Here is our target, a response regulator receiver protein from Xanthobacter: MIVSNEAPGFVVHVVDDDPAVCNSLKFALEVDGFNVRTYAGSADVLAAELSHGGCMIVDYNLPGLNGLDLLRELDRRDVHLPAFLITSNPALHVRSRATAQGVAIIEKPLLGNQLSEAVRDSFARSGRC

And here is the 63-residue minibinder we start from: HSVSSSESSAAAREAARRRLIRIRKKLEKFMREHGDEDNEYNKYYMGKAKERLERLERFLAQN

Predicted complex (target, then binder):
Amino acid sequence: MIVSNEAPGFVVHVVDDDPAVCNSLKFALEVDGFNVRTYAGSADVLAAELSHGGCMIVDYNLPGLNGLDLLRELDRRDVHLPAFLITSNPALHVRSRATAQGVAIIEKPLLGNQLSEAVRDSFARSGRC
Amino acid sequence: HSVSSSESSAAAREAARRRLIRIRKKLEKFMREHGDEDNEYNKYYMGKAKERLERLERFLAQN
Repeated sequence: MIVSNEAPGFVVHVVDDDPAVCNSLKFALEVDGFNVRTYAGSADVLAAELSHGGCMIVDYNLPGLNGLDLLRELDRRDVHLPAFLITSNPALHVRSRATAQGVAIIEKPLLGNQLSEAVRDSFARSGRC
Repeated sequence: HSVSSSESSAAAREAARRRLIRIRKKLEKFMREHGDEDNEYNKYYMGKAKERLERLERFLAQN
């Protein structure tokens, strides 16, 4: 595995109102060589200029719009970044909505390789450009 | 560089040194800013970073 994650256009956006999640995921992903930005809620994401290239890691429970509503709003604004919904013990309707929106769920606690592998796979697919 | 085996080893060692420096710098910064926060995410990811540093250090020490 090479450390070619320095492409300026690929940014991992982490959206979670829990600072422990944001700080630790930012650390972990930066150790893996990714550029990471963190957001405490949906309003911060909607106010931001999201670049082409990258992926989103979005908590379901957010102040303001929930994570799936946020991703739907971004889609309506023509922001089409690959996205992963992070959540604990999702209810059936959350799973159904995520499937219908084409959004993969990664269940908390995020104490394994699943998230980093998903981000790496997303980065590898973005290397198409 | 005419010796391809020596070049591959040198390139691998240089890549390992760059990773070591990057990870050490990130870990030190994180420990300064969040090292005393008691949460399972910090413990897990600091542990993983330390394991990677140990592996890189062993690799560099053997060559």

The site on the target combines a helical stretch from A20 to D32 with a loop from P109 to G112. It offers greasy side chains such as F27, V31 and L111, polar N23 and S24, and acidic E30 and D32, with R120 nearby. The binder meets it with two helices.

Every structure and binding effect we discuss is a computational prediction, not a laboratory measurement. Replacements are always in the binder, and each trial is compared with the baseline, the best design so far.

## Trial 1: positions 30 and 49

We begin with F30->N + A49->N. In the binder's first helix, F30 rests against target N23, S24 and F27; in its second, A49 touches that same F27.

The pair is predicted to impair binding severely, and no reliable bound arrangement emerges. Polar amides are probably poor partners for the target's aromatic ring, though we cannot separate their effects.

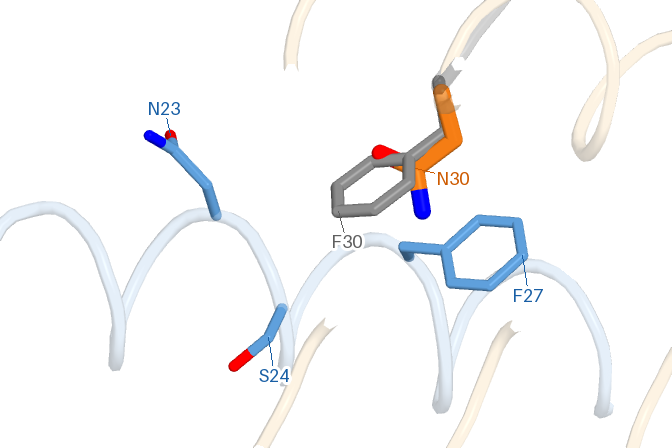
F30->N laid onto the baseline pose near target N23, S24 and F27, with old side chains gray, new ones orange and target residues blue. The close-ups each come from a single predicted structure, whose polar contacts are dashed; a bond that most other predictions lack is treated as absent in the text.

## Trial 2: positions 34, 40 and 44

Next comes H34->Y + E40->R + Y44->A. H34 touches target N23. E40 and Y44 lean on target L111, and Y44 also covers G112 and hydrogen-bonds to its backbone.

This combination is predicted to destabilize the complex. Y34 gains a hydrogen bond to target N23 and R40 shifts to P109, but A44 loses steady contact, and binder Y41 loses its bond to the target's L110 backbone. Uncovering the loop plausibly outweighs the gains.

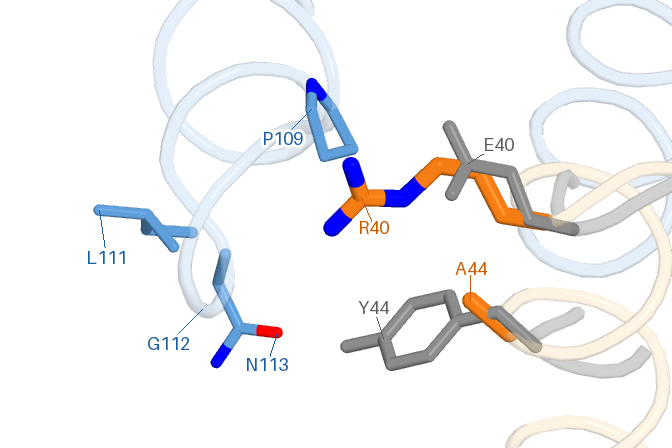
Y44->A and E40->R beside target P109, L111, G112 and N113.

## Trial 3: positions 2, 44 and 48

Now take S2->P + Y44->F + K48->R. Y44 sits over target L111 and G112, while neither S2 nor K48 makes steady contact.

The change is predicted to improve binding, and all three replacements enter the baseline. F44 keeps the packing without the hydrogen bond, suggesting that the ring matters more than the hydroxyl. R48 brushes target G112, N113 and S116, and P2 stays off the interface. These small shifts don't clearly explain the gain.

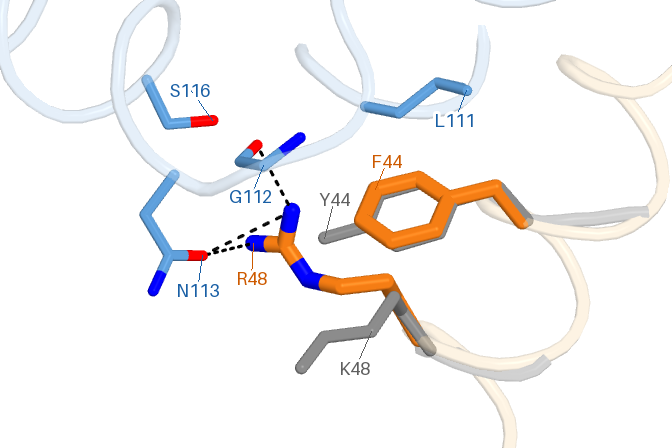
Y44->F and K48->R near target L111, G112, N113 and S116.

## Trial 4: positions 30 and 41

Consider F30->Y + Y41->W. F30 lies against target N23, S24 and F27. Y41, early in the second helix, contacts target L110 and L111 and hydrogen-bonds to the L110 backbone.

Together they are predicted to destabilize the complex greatly. Y30 keeps the same neighbors, but W41 trades its loop contacts for target L25 and P109. The larger double ring may fit poorly between helix and loop.

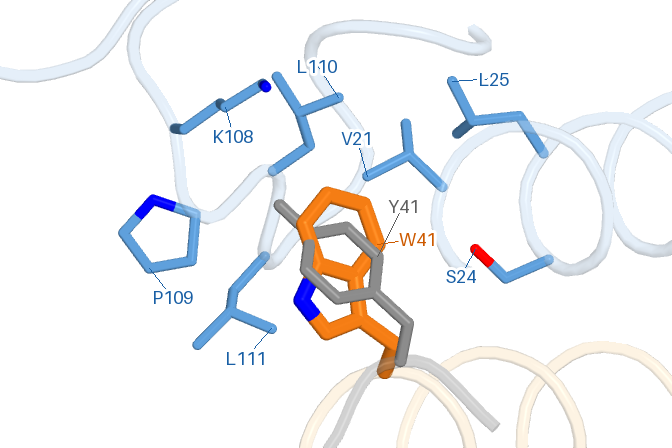
Y41->W among target V21, S24, L25 and K108 through L111.

## Trial 5: positions 27, 45 and 48

Here we have L27->F + Y45->W + R48->E. Binder L27 touches target F27. Y45 spans target S24, L25, F27 and A28 and bonds to the L110 backbone, while R48 grazes G112, N113 and S116.

The set is predicted to impair binding. Position 27 keeps its partner, but W45 loses target L25, E48 disengages, and neither position 41 nor 45 still bonds to L110. That loosened hold is a likely cause.

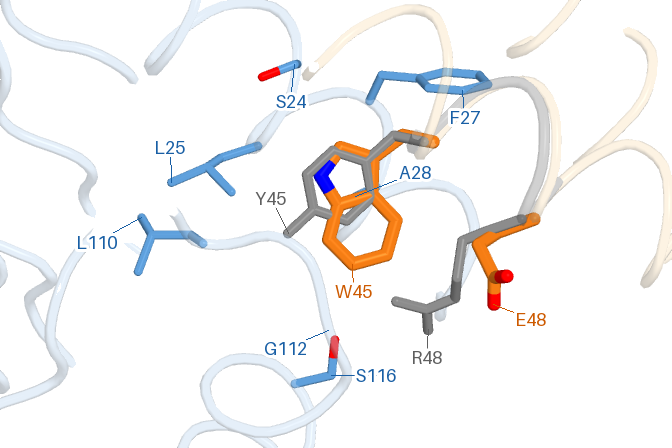
Y45->W and R48->E near target S24, L25, F27, A28, L110, G112 and S116.

## Trial 6: positions 26 and 40

We turn to K26->R + E40->Y. K26, in the first helix, forms a salt bridge with target E30, and E40 rests on target L111.

These replacements are predicted to destabilize the complex. R26 preserves the bridge and touches target F27, whereas Y40 leaves L111 and only skims P109. That loss might contribute, but the contacts offer no firm explanation.

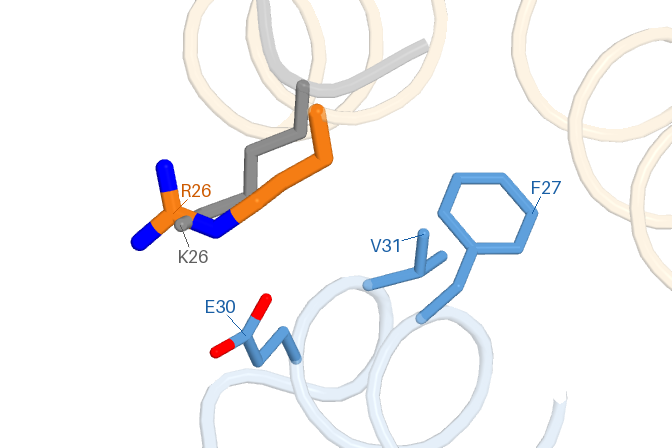
K26->R beside target F27, E30 and V31.

## Trial 7: positions 26, 40 and 48

What about K26->D + E40->A + R48->E? K26 pairs with target E30, E40 touches L111, and R48 lightly meets G112, N113 and S116.

This trio is predicted to impair binding drastically, leaving the binder's placement uncertain. Two positive side chains turn negative near an acidic part of the target, and repulsion between binder D26 and target E30 seems especially likely.

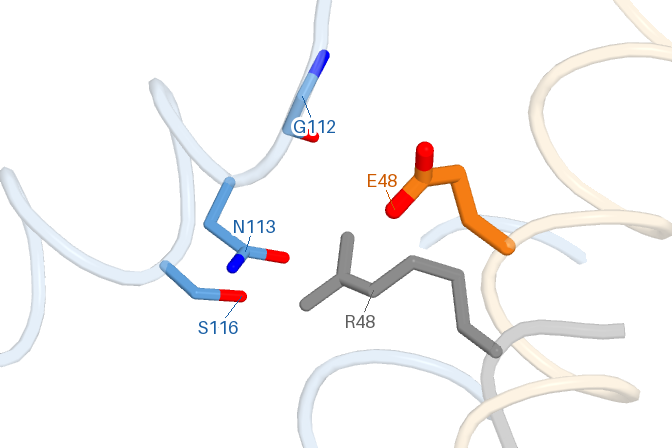
R48->E near target G112, N113 and S116.

## Trial 8: positions 16, 48 and 52

This trial makes A16->R + R48->Y + R52->M. A16 grazes target I2, and R48 grazes G112, N113 and S116. R52 forms a salt bridge with target D32 but sits near positively charged R120.

The result is predicted to destabilize the complex severely, with no trustworthy docking to inspect. Removing both arginines may leave target D32 without a nearby partner, although the added bulk at position 16 could also matter.

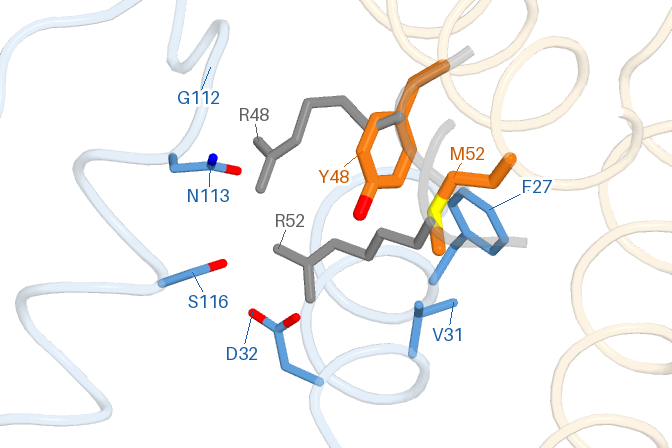
R48->Y and R52->M near target F27, V31, D32, G112, N113 and S116.

## Trial 9: positions 27, 30 and 45

Now L27->M + F30->I + Y45->G. All three original residues touch target F27, and Y45 also bonds to the target's L110 backbone.

The replacements are predicted to impair binding heavily, and the binder finds no convincing position. Two rings disappear from around target F27, and glycine tends to weaken helices, so both packing and fold may suffer.

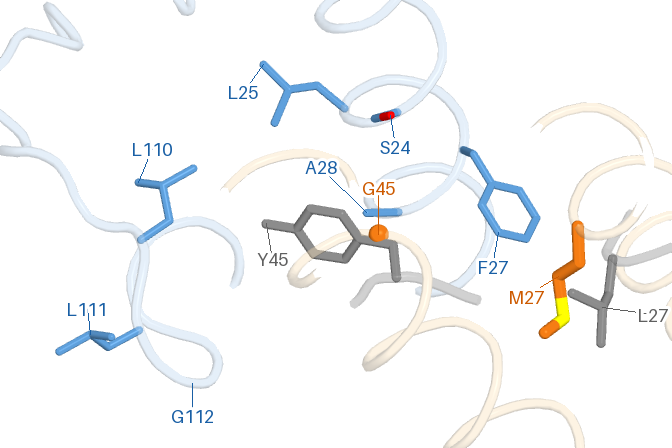
Y45->G and L27->M near target S24, L25, F27, A28 and L110 through G112.

## Trial 10: positions 51 and 52

Further along the second helix, we try E51->R + R52->Q. E51 has no steady partner; R52 lies between attraction to target D32 and repulsion from R120.

This pair is predicted to stabilize the complex, and both join the baseline. R51 makes no steady contact, Q52 just reaches target V31 and D32, and binder Y45 slips off target S24. Relieving the repulsion may be worth more than the salt bridge, though position 51 could contribute indirectly.

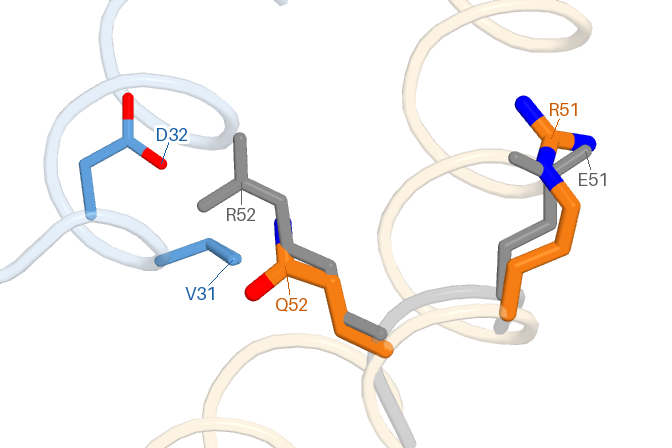
R52->Q and E51->R near target V31 and D32.

## Trial 11: positions 39 and 41

Next is N39->F + Y41->M. N39, in the loop between the binder's helices, only brushes target A20. Y41 now contacts target V21, S24 and P109 through L111, bonding to the L110 backbone.

The change is predicted to improve binding, so both are carried forward. F39 covers target A20, V21 and S24. M41 gives up the L110 bond but keeps the packing, adds L25, and bonds to S24 through its own backbone. Binder N42 and R48 gain hydrogen bonds to target S24 and the A28 backbone, respectively. Broader nonpolar coverage and methionine's flexibility probably help, but the credit is shared.

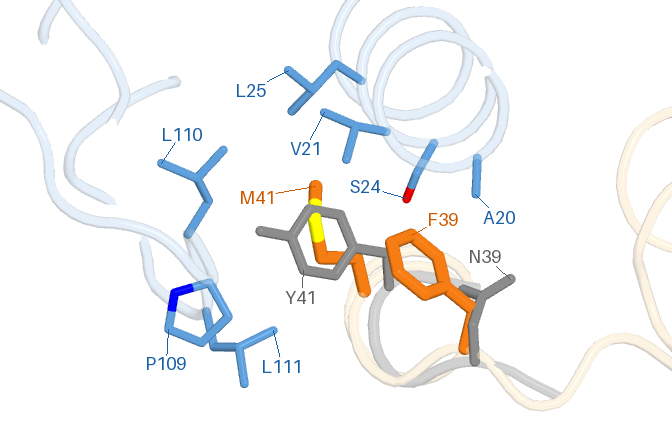
Y41->M and N39->F among target A20, V21, S24, L25 and P109 through L111.

## Trial 12: positions 31 and 40

We move to M31->E + E40->R. Binder M31 has no steady target contact, and E40 leans on target L111.

Predicted binding is essentially unchanged, and the baseline stays. E31 remains off the interface, while R40 grazes target L111. Tolerating a charge reversal suggests that position 40 does not depend on being acidic.

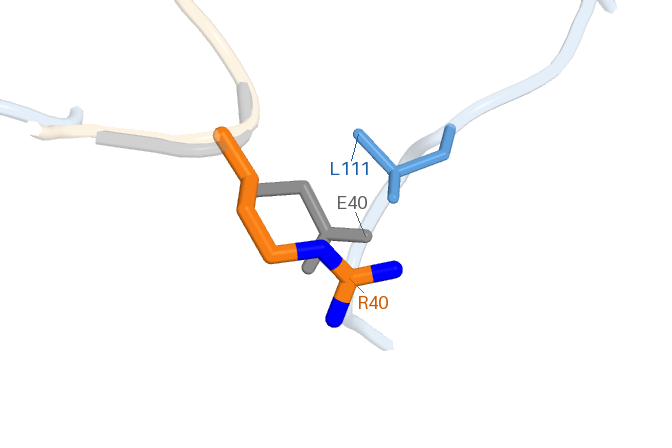
E40->R beside target L111.

## Trial 13: positions 41 and 46

Look now at M41->F + M46->S. M41 nestles among target V21, S24, L25 and P109 through L111; M46 is in faint contact with target F27.

These are predicted to destabilize the complex sharply. S46 still brushes target F27, but F41 loses V21, L25 and the bond to S24. Binder R22 also loses its hold on target V31 and G33. A rigid ring may shift the binder, though losing M46 could disturb its own packing.

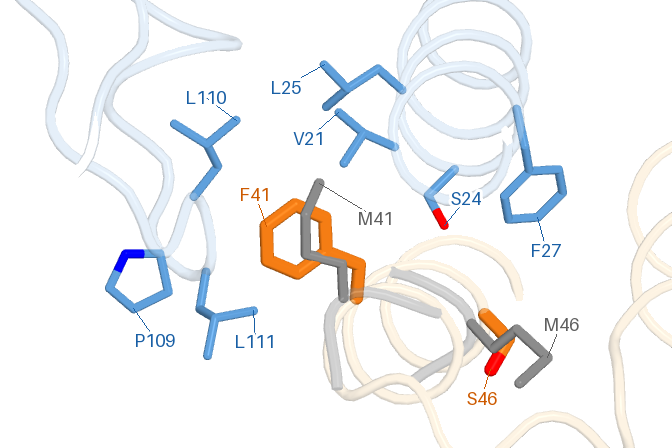
M41->F and M46->S near target V21, S24, L25, F27 and P109 through L111.

## Trial 14: positions 39 and 44

Here the replacements are F39->Y + F44->D. F39 covers target A20, V21 and S24, and F44 covers L111 and G112.

The pair is predicted to impair binding. Y39 loses target S24, and binder M41 loses V21 and its S24 bond. D44 touches target L111 and bonds to the G112 backbone, but that probably repays little of the lost nonpolar surface.

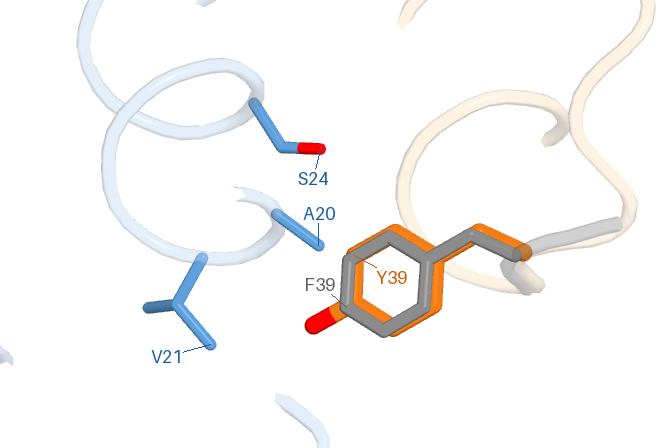
F39->Y beside target A20, V21 and S24.

## Trial 15: positions 26, 41 and 49

Take K26->R + M41->L + A49->K. K26 bridges to target E30, M41 sits between the target's helix and loop, and A49 touches target F27 and V31.

This set is predicted to destabilize the complex profoundly, and no dependable bound structure results. Lysine may crowd the greasy spot that alanine occupies, and branched leucine may not follow methionine's path. We cannot assign the blame.

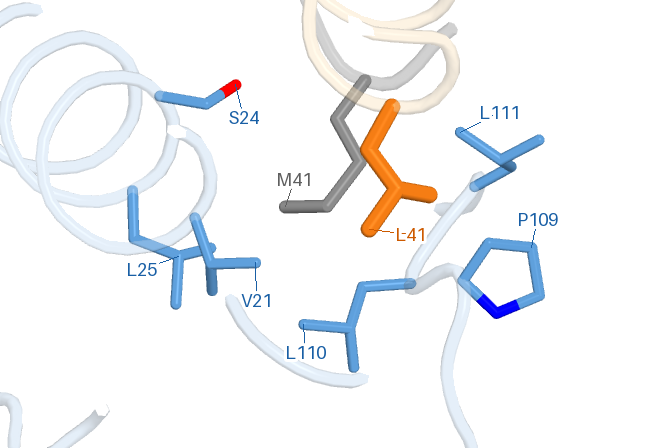
M41->L laid onto the baseline pose among target V21, S24, L25 and P109 through L111.

## Trial 16: positions 40 and 45

Now we try E40->Q + Y45->N. E40 touches target L111, while Y45 contacts F27 and A28 and bonds to the L110 backbone.

The complex is predicted to be about as stable as before, so we keep the baseline. Both positions retain their packing partners, N45 bonds to target S24 instead of L110, and binder Q52 gains a bond to target D32. These new bonds may offset the lost ring.

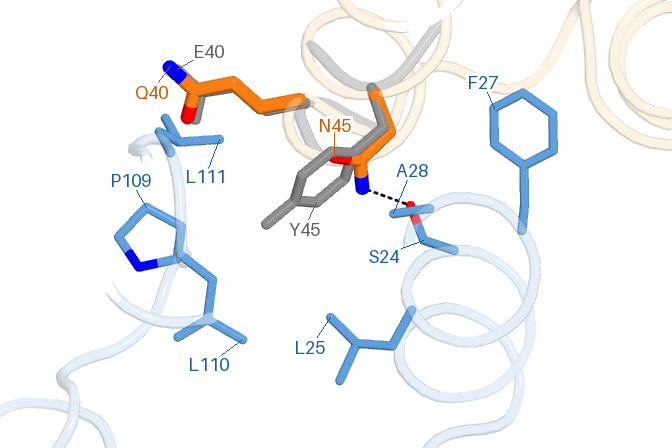
Y45->N and E40->Q near target S24, L25, F27, A28 and P109 through L111.

## Trial 17: positions 40, 42 and 44

Consider E40->V + N42->S + F44->D. E40 and F44 both touch target L111, F44 also covers G112, and N42 hydrogen-bonds to target S24.

The combination is predicted to impair binding greatly, leaving the arrangement unresolved. Serine may be too short to reach target S24, while aspartate again substitutes charge for the ring over the loop.

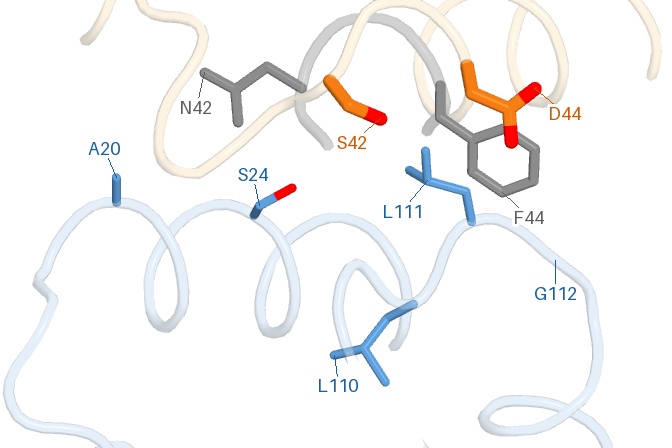
F44->D and N42->S laid onto the baseline pose near target A20, S24 and L110 through G112.

## Trial 18: positions 26, 44 and 45

We come to K26->H + F44->V + Y45->M. K26 pairs with target E30, F44 covers L111 and G112, and Y45 touches F27 and A28 while bonding to L110.

These replacements are predicted to destabilize the complex. H26 keeps its neighbors without the salt bridge, V44 misses target G112, and M45 packs without a hydrogen bond. The losses probably add up.

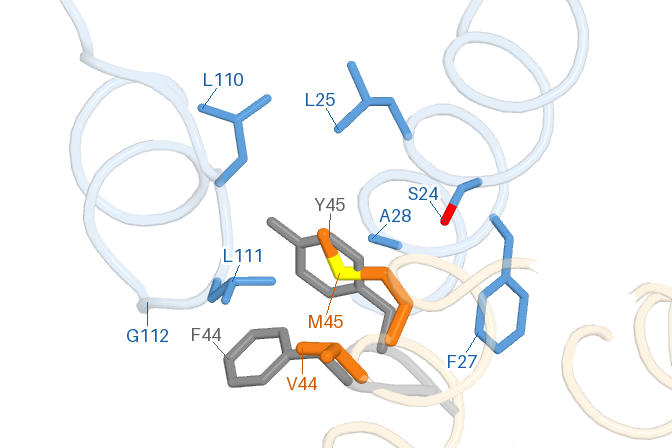
Y45->M and F44->V near target S24, L25, F27, A28 and L110 through G112.

## What the predictions favor

The best design overall comes from trial 11: HPVSSSESSAAAREAARRRLIRIRKKLEKFMREHGDEDFEMNKFYMGRAKRQLERLERFLAQN

It carries S2->P + N39->F + Y41->M + Y44->F + K48->R + E51->R + R52->Q. Its interface is modelled with confidence, and it is predicted to bind far better than the start.

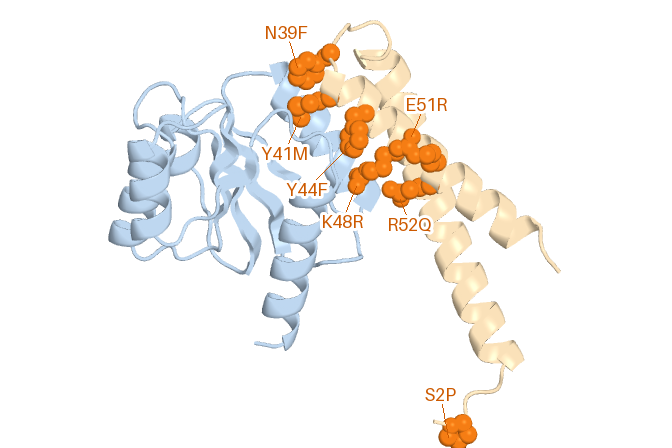
The final complex, with the target pale blue, the binder pale orange and side chains that differ from the start as orange spheres.

So what does this target want? Every trial changes several residues, so these preferences are inferences. The predictions favor surrounding target F27 with binder L27, F30 and a small A49. They favor phenylalanine at binder position 39 over target A20 and V21, flexible methionine at 41 between helix and loop, and an aromatic ring at 44 over L111 and G112. Position 45 seems to need both packing and a hydrogen bond, from tyrosine or asparagine.

Around that core, binder K26 pairs with target E30, R22 with E6 and R48 with D32, while N42 bonds to S24. Neutral glutamine suits position 52, near target R120, and position 40 tolerates glutamate, glutamine or arginine.

The predictions argue against acids at binder positions 26, 44 and 48, shrinking the rings at 30 and 44, large polar side chains at 49, and rigid or branched substitutes for methionine at 41.